A threonine on one of the target's helices lies among side chains from a nanobody's framework and its CDR1 and CDR2 loops, while the CDR3 loop reaches a neighboring helical patch. The target is an iron-containing redox enzyme family protein from Sessilibacter corallicola, possibly just one domain of it. All structures and binding effects described here are computed, and none has been measured.

Target sequence: MAETAFIDELNVLVKNRWESIYKGAFFTYIGENQMDKDLYASFMYELYHYTRHNSINQAVAANATSPEDRGLLKFAYKHALEELGHENMVLADLKRVGVDPDVVVESLPLPPTNALTAFIYQTALNQGAKARLGYSFWAEDCYGYIDGLLTKIRTDLQLVDKDMSFFVAHSTIDEKHSEEVEEAIAGFVHTKEEMQAVAQVADTTLYLTGKLLDESLSRYLSGWSPKYLSSVDKAA

Starting nanobody: EVQLQASGGGLVQAGGSLRLSCAASRSIADLYQTGWYRQAPGKQRELVASISSSGKTNYPDSVKGRFAISRDNAENTVYLQMNSLKPEDTAVYYCNTLTFPFRSFWGQGTQVTVSS

Predicted structure:
Amino acid sequence: MAETAFIDELNVLVKNRWESIYKGAFFTYIGENQMDKDLYASFMYELYHYTRHNSINQAVAANATSPEDRGLLKFAYKHALEELGHENMVLADLKRVGVDPDVVVESLPLPPTNALTAFIYQTALNQGAKARLGYSFWAEDCYGYIDGLLTKIRTDLQLVDKDMSFFVAHSTIDEKHSEEVEEAIAGFVHTKEEMQAVAQVADTTLYLTGKLLDESLSRYLSGWSPKYLSSVDKAA
Amino acid sequence: EVQLQASGGGLVQAGGSLRLSCAASRSIADLYQTGWYRQAPGKQRELVASISSSGKTNYPDSVKGRFAISRDNAENTVYLQMNSLKPEDTAVYYCNTLTFPFRSFWGQGTQVTVSS
Repeated sequence: MAETAFIDELNVLVKNRWESIYKGAFFTYIGENQMDKDLYASFMYELYHYTRHNSINQAVAANATSPEDRGLLKFAYKHALEELGHENMVLADLKRVGVDPDVVVESLPLPPTNALTAFIYQTALNQGAKARLGYSFWAEDCYGYIDGLLTKIRTDLQLVDKDMSFFVAHSTIDEKHSEEVEEAIAGFVHTKEEMQAVAQVADTTLYLTGKLLDESLSRYLSGWSPKYLSSVDKAA
Repeated sequence: EVQLQASGGGLVQAGGSLRLSCAASRSIADLYQTGWYRQAPGKQRELVASISSSGKTNYPDSVKGRFAISRDNAENTVYLQMNSLKPEDTAVYYCNTLTFPFRSFWGQGTQVTVSS
């Protein structure tokens, strides 16, 4: 069916983008070097900054969606609610390695992170929940692509699953959410124009995610460090 | 694809030694890193030792000074020498490798039991 063929095309597009990302500076560096806490914090700052918008930009997408697309609206409302507050897991994970979470909250995102956030908001506002499915498509199904990154984090920082709550929570929930995204695409994305928009959103958002990883490495290599708590016991 | 075969587990008295082996189905010289993890009943899987392609090693404090990881590129095998074993080292031990283009692969576990 045409919907199945389009999902297959999206899978190829996402796979090809990930292969390009793996050849970028961030993944090349961590393939050749051990990750320390400063590099971990550098990219986790950016993870906080874009994920803190996911609930709200999904709600914006619902607002811009035709009321006749009730199933798509139900999808958008459900996912907006389920994503609310997930960025707090990123802050908790950073605090477990001694980073001051208040400084993370007050920090400014890097330019690619700002661009990603702005692109998702404009997609949500101007094209609604259909086009935004492109972002959800790879984001809800990324664990096969980041398993190596998670292995590096565990190995190099000697972390266990309780120290990585953001990634662990999303690894089990994302299978159900990935199925819901594919069902929404099959049910609501039909015209060539709609399919092109979904594919472009998937590619652009994943491209910018790769760029924020590369920029977080650049920041780290310039001598950046996060602010660490002066006494972890007292900061509790 | 990388297949990993872990072996060398067994029963040993406290204070004893064991050597674990992890044989890889392809050259380990091209792997980003190889490591050993362990999982005791009711606990999370935790890192025990890792070795990078450049030979850098990493150990948690709980095993540092007692365990040593090494590799033999000619045999495509990574070893974990475990000395001064304690009952708390009792676990299933797993080897893991990280390959290009950044994929993680796990071997089957091998049981280590340390009796008092």

Numbering runs sequentially along each chain, without an antibody numbering scheme. Each variant carries substitutions in the nanobody and is compared with the template, the best design up to that point.

Does Y32D make the nanobody a weaker binder? Prediction: Yes, weaker. In CDR1, Y32 rests against target G31, and with aspartate there the model cannot place the binder reliably. A short acid may lose that packing while bringing negative charge near target E32.

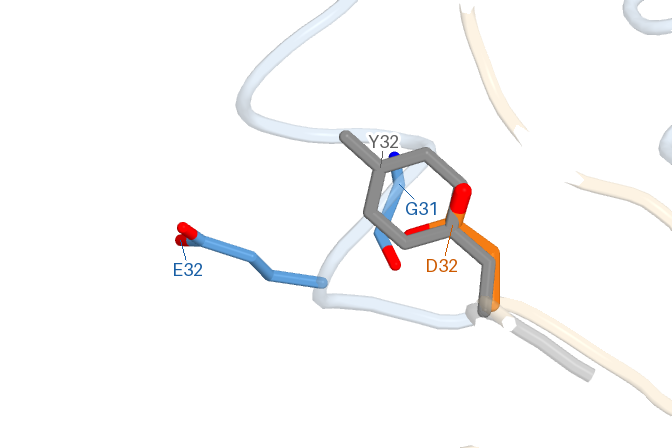
Y32D overlaid on the template's pose near target G31 and E32, with the old side chain gray, the new one orange and target residues blue. Dashes in these pictures mark polar contacts in a single prediction; the text counts only contacts that most of the models share.

Is S104I a gain, a loss or neutral for binding? Prediction: Neutral. In CDR3, S104 packs against target D147 and hydrogen-bonds to T151, whereas isoleucine only packs, against G148 and T151. The binder shifts, gaining hydrogen bonds to target E32 and the Y22 backbone but losing several contacts with T155. These changes may cancel, and serine stays.

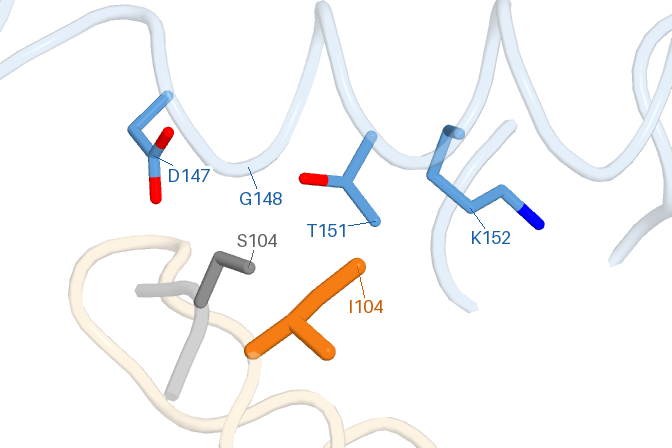
S104I beside target D147, G148, T151 and K152.

Would the nanobody bind better or worse after Y32Q+F102A? Prediction: Worse, with no dependable pose. Besides replacing Y32, this removes the CDR3 ring that nestles among target Y22, F27, I30, G31, G148 and L149. Alanine probably leaves that hydrophobic pocket empty, though the two effects cannot be separated.

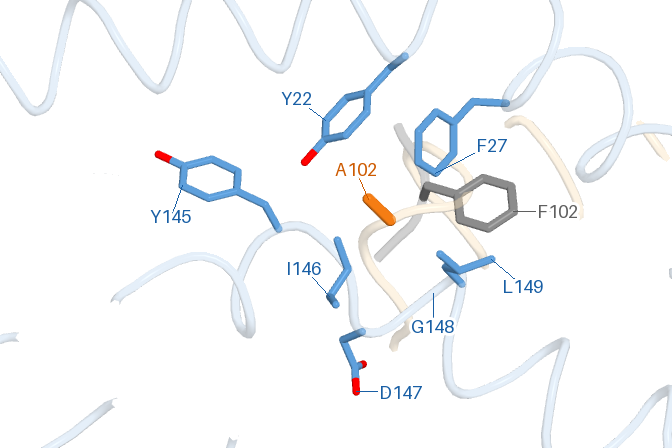
F102A with target Y22, F27, G148 and L149.

Should I prioritize S50R+N96R when choosing binders to make? Prediction: No, binding falls. S50 in CDR2 only grazes target T155, and N96 in CDR3 grazes T151. With both replaced, the placement becomes uncertain. Long cations may be crowded here or repelled by target K152 and R154, and either arginine could be responsible.

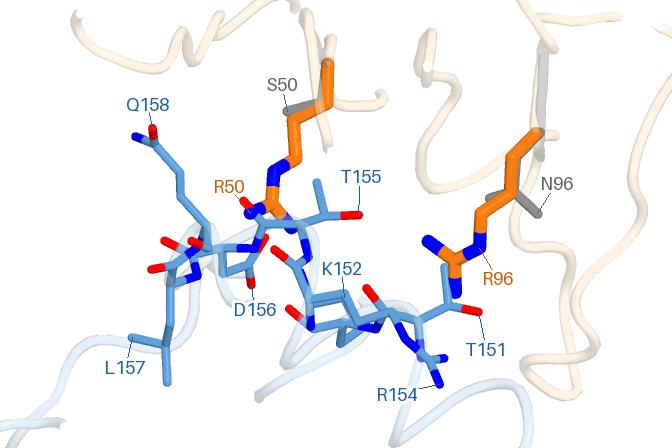
S50R+N96R laid onto the template's pose near target T151, K152, R154 and T155.

Is S50N+P101F an upgrade over the template? Prediction: No, a downgrade. The template's S50 lies at the edge of target T155, and its CDR3 proline packs against target Y22. The variant has no convincing docked arrangement. Phenylalanine might disturb the loop beside binder F102, but asparagine could also contribute.

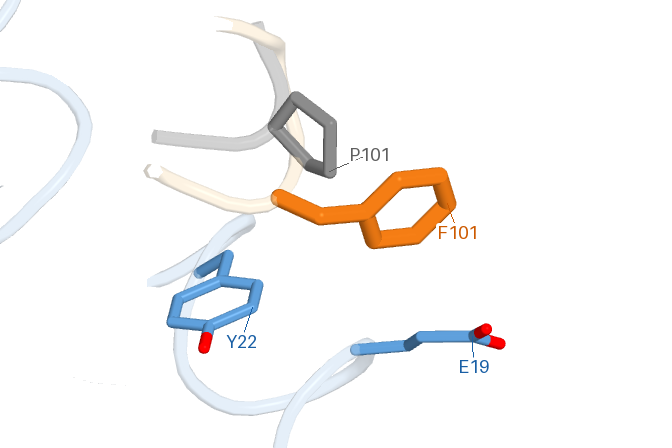
P101F near target E19 and Y22.

Does L98W weaken binding to the target? Prediction: Yes, it does. L98 in CDR3 lies against target G148 and K152, and the tryptophan variant finds no trustworthy fit. Glycine lets a partner approach the helix closely, which may leave too little room for an indole ring.

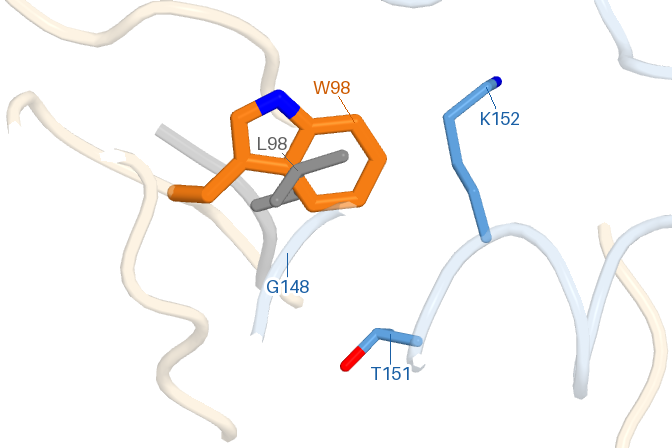
L98W against target G148, T151 and K152.

Should P101I be labelled gain, loss or neutral? Prediction: Loss. The proline that meets target Y22 is replaced alone this time, and the pose is again uncertain. Hydrophobicity is evidently not enough, and a larger, branched side chain may suit this part of the loop poorly.

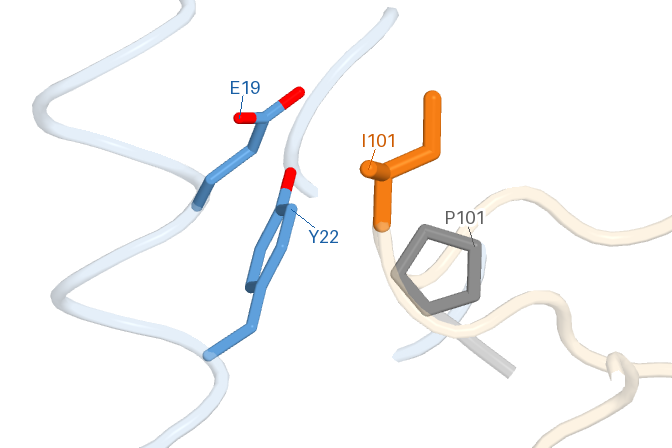
P101I near target E19 and Y22.

Would binding be better or worse after L98I? Prediction: Far better. Isoleucine keeps leucine's packing against target K152 but leaves G148. As the binder shifts, its Y32 hydrogen-bonds to the target Y22 backbone and its S52 to target E32, while Q33, L47 and N58 lose contacts with target T155.

S104I produces a similar exchange without benefit, so these contacts do not explain the gain. Branching nearer the backbone may help shape CDR3. L98I enters the template.

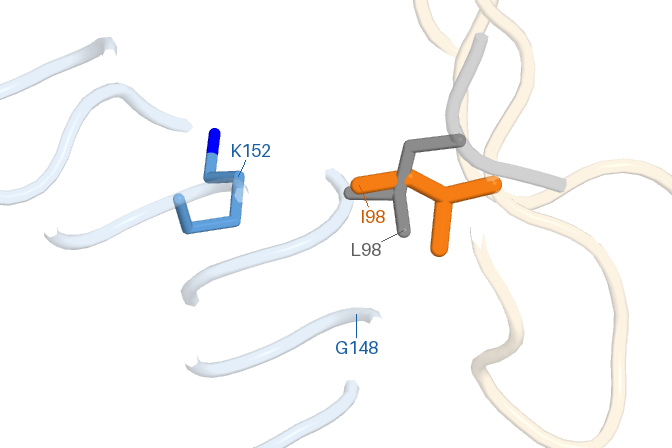
L98I beside target G148 and K152.

Does Y32S deserve priority among binders to make? Prediction: No, binding falls sharply. Y32 now hydrogen-bonds to the backbone of target Y22, and the serine variant cannot be positioned with confidence. Serine retains a hydroxyl but is probably too short to reach.

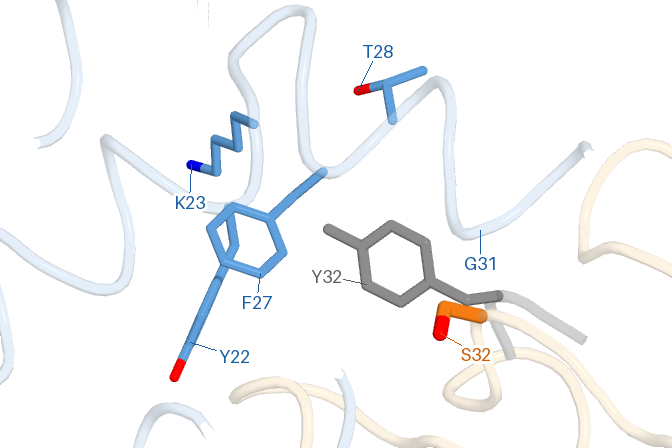
Y32S facing target Y22, F27 and G31.

Is Y32R an upgrade for binding? Prediction: Yes, an upgrade. Arginine keeps tyrosine's hydrogen bond to the target Y22 backbone, adds one to the F27 backbone and packs against G31. Its long reach and hydrogen-bond donors plausibly supply what aspartate and serine cannot.

Elsewhere, binder F102 gains packing on target G31 and binder R103 bonds to the G144 backbone, while binder F100 withdraws from target E19, Y22 and K23. Y32R is carried forward.

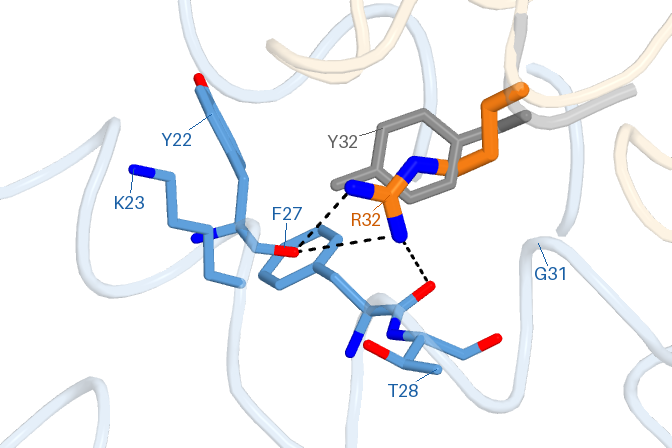
Y32R facing target Y22, F27 and G31.

Does F100K+F102W make this a weaker binder? Prediction: No, a stronger one. In CDR3, F100 only brushes target Y22, and lysine makes no lasting contact. W102 occupies phenylalanine's pocket, trading target L149 for K152 and keeping a backbone-to-backbone hydrogen bond with G148.

The pose moves, so binder Q33 and Y37 regain their hold on target T155 while binder R32 loses its contacts. The larger ring may fill the pocket better, but neither substitution is tested alone. Both join the template.

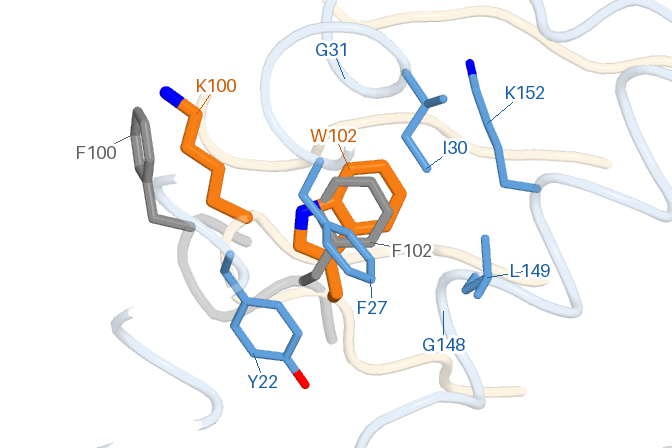
F100K+F102W with target Y22, F27, I30, G31, G148, L149 and K152.

Does S53K+S54K+P101N count as gain, loss or neutral? Prediction: Gain. The two CDR2 positions have no steady contact with the target before or after, and asparagine skims target Y22 just as proline now does. The contacts therefore offer no explanation. The lysines might complement the target's many acidic residues at a distance, but no single substitution can be credited. All three are kept.

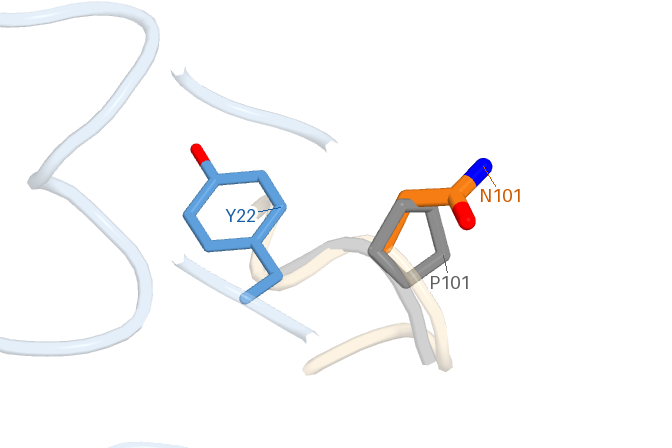
P101N beside target Y22.

Would the nanobody bind better or worse with Q33L+N58H? Prediction: Worse. In CDR1, leucine preserves Q33's packing on target T155 but cannot make its hydrogen bond. In CDR2, histidine bonds to target Q158 as N58 does and packs against it, but loses the bond to the T155 backbone.

Hydrogen bonds from binder K56 to target Q34 and from the binder Y59 backbone to target Q158 also disappear. This polar network seems to matter, although the loss cannot be assigned to one substitution.

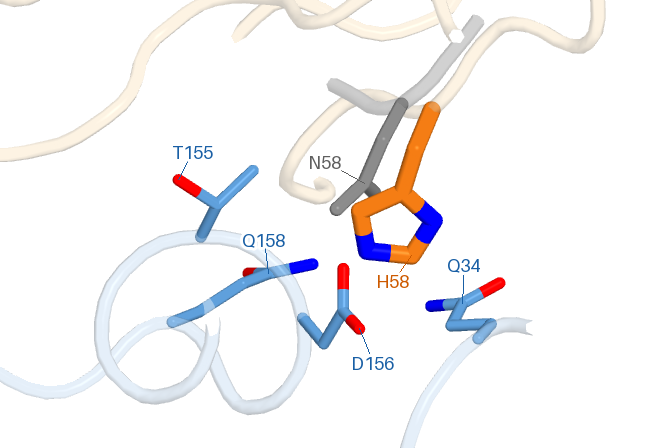
N58H among target Q34, T155, D156 and Q158.

Should I put W102V high on the list to make? Prediction: No, binding drops steeply. Tryptophan spans the target pocket from Y22 and F27 across to G148 and K152, and with valine no credible pose emerges. Valine is hydrophobic but probably too small to bridge those helices.

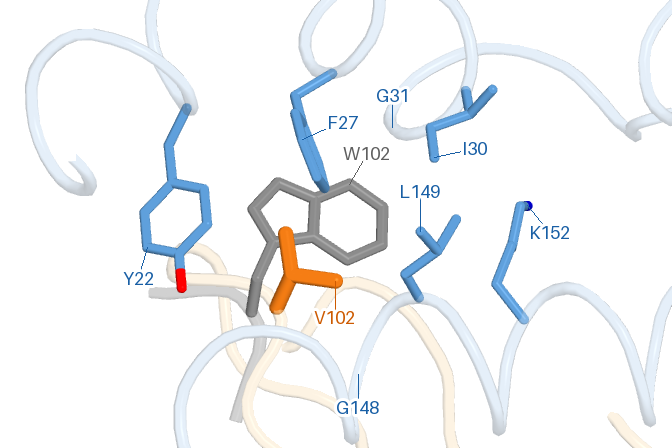
W102V overlaid on the template's pose among target Y22, F27, I30, G148 and K152.

Is R103Y an improvement on the template? Prediction: No, a step down. In CDR3, R103 packs against target G144 and hydrogen-bonds to its backbone, whereas tyrosine hardly reaches it. The backbone of binder S104 also loses its bond to target D147, though binder R32 regains packing on target G31. Arginine's flexible, positive side chain probably suits this spot near an aspartate better than a rigid ring.

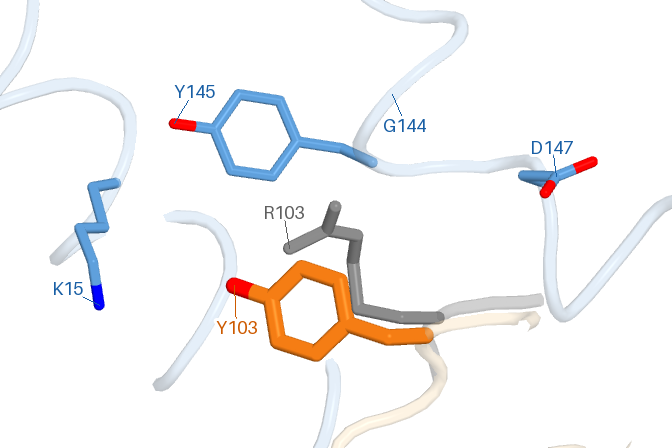
R103Y near target K15, G144, Y145 and D147.

Does N96S weaken the nanobody's binding? Prediction: No, binding is about unchanged. Asparagine and serine both make only glancing contact with target T151, suggesting that either small polar residue will serve. The template keeps asparagine.

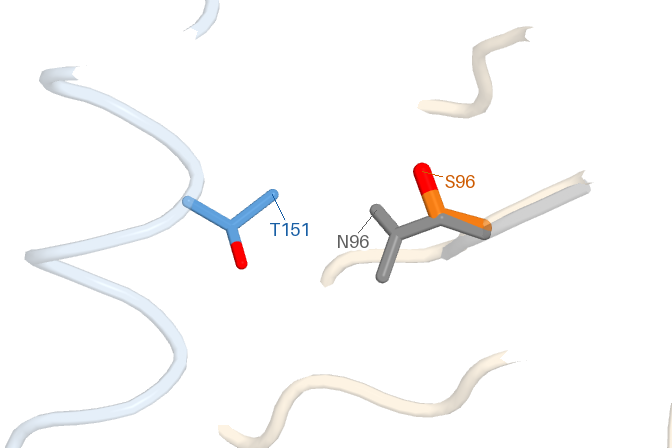
N96S beside target T151.

Is K56T best labelled gain, loss or neutral? Prediction: Neutral. K56 in CDR2 hydrogen-bonds to target Q34, which the shorter threonine scarcely touches. That bond to a target loop seems to contribute little, perhaps because water can replace it. Lysine stays.

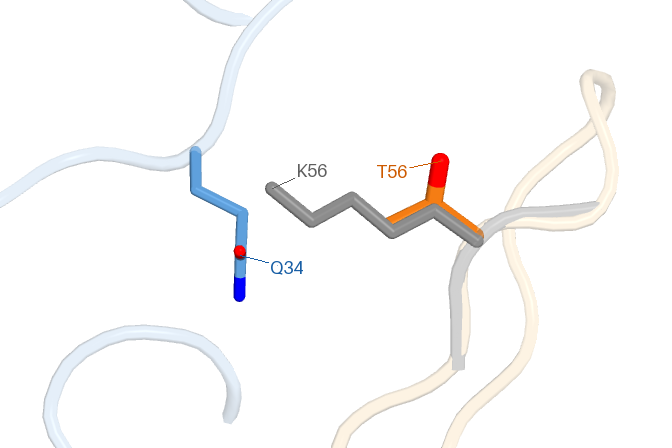
K56T beside target Q34.

The best design overall carries Y32R+S53K+S54K+L98I+F100K+P101N+F102W. It is predicted to bind far better than the starting nanobody, and its interface is modelled with confidence.

Final nanobody: EVQLQASGGGLVQAGGSLRLSCAASRSIADLRQTGWYRQAPGKQRELVASISKKGKTNYPDSVKGRFAISRDNAENTVYLQMNSLKPEDTAVYYCNTITKNWRSFWGQGTQVTVSS

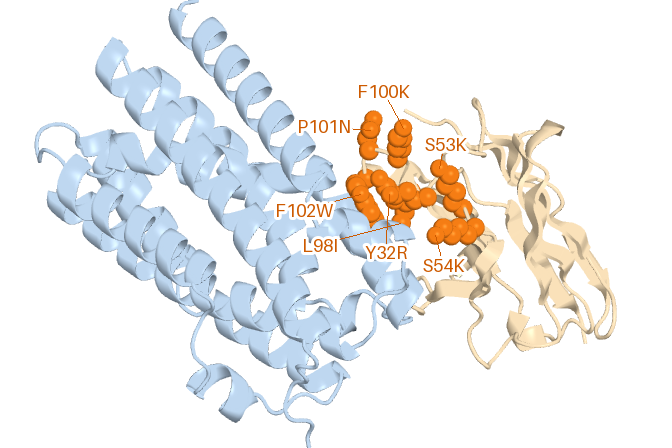
The final complex, with the target pale blue, the binder pale orange and side chains that differ from the start shown as orange spheres.

For this target, the predictions favor a large aromatic residue at binder position 102, filling the pocket lined by target Y22, F27, I30, G31, G148 and K152. They prefer isoleucine at 98, against target T151 and K152, and arginine at 103, against target G144. Position 32 does best with arginine, although its contacts do not persist in the final pose.

Around target T155 and Q158, the predictions favor retaining the hydrogen-bonding pair Q33 and N58, supported in the model by binder Y37, L47 and the Y59 backbone. Framework Q44 extends the interface to target V160 and K162. Binder positions 56, 96 and 104 tolerate the single substitutions tried, while K53, K54, K100 and N101 have support only in combination.

The predictions argue against a small side chain at 102, a short one at 32, tryptophan at 98, isoleucine at 101, tyrosine at 103, and paired arginines at 50 and 96.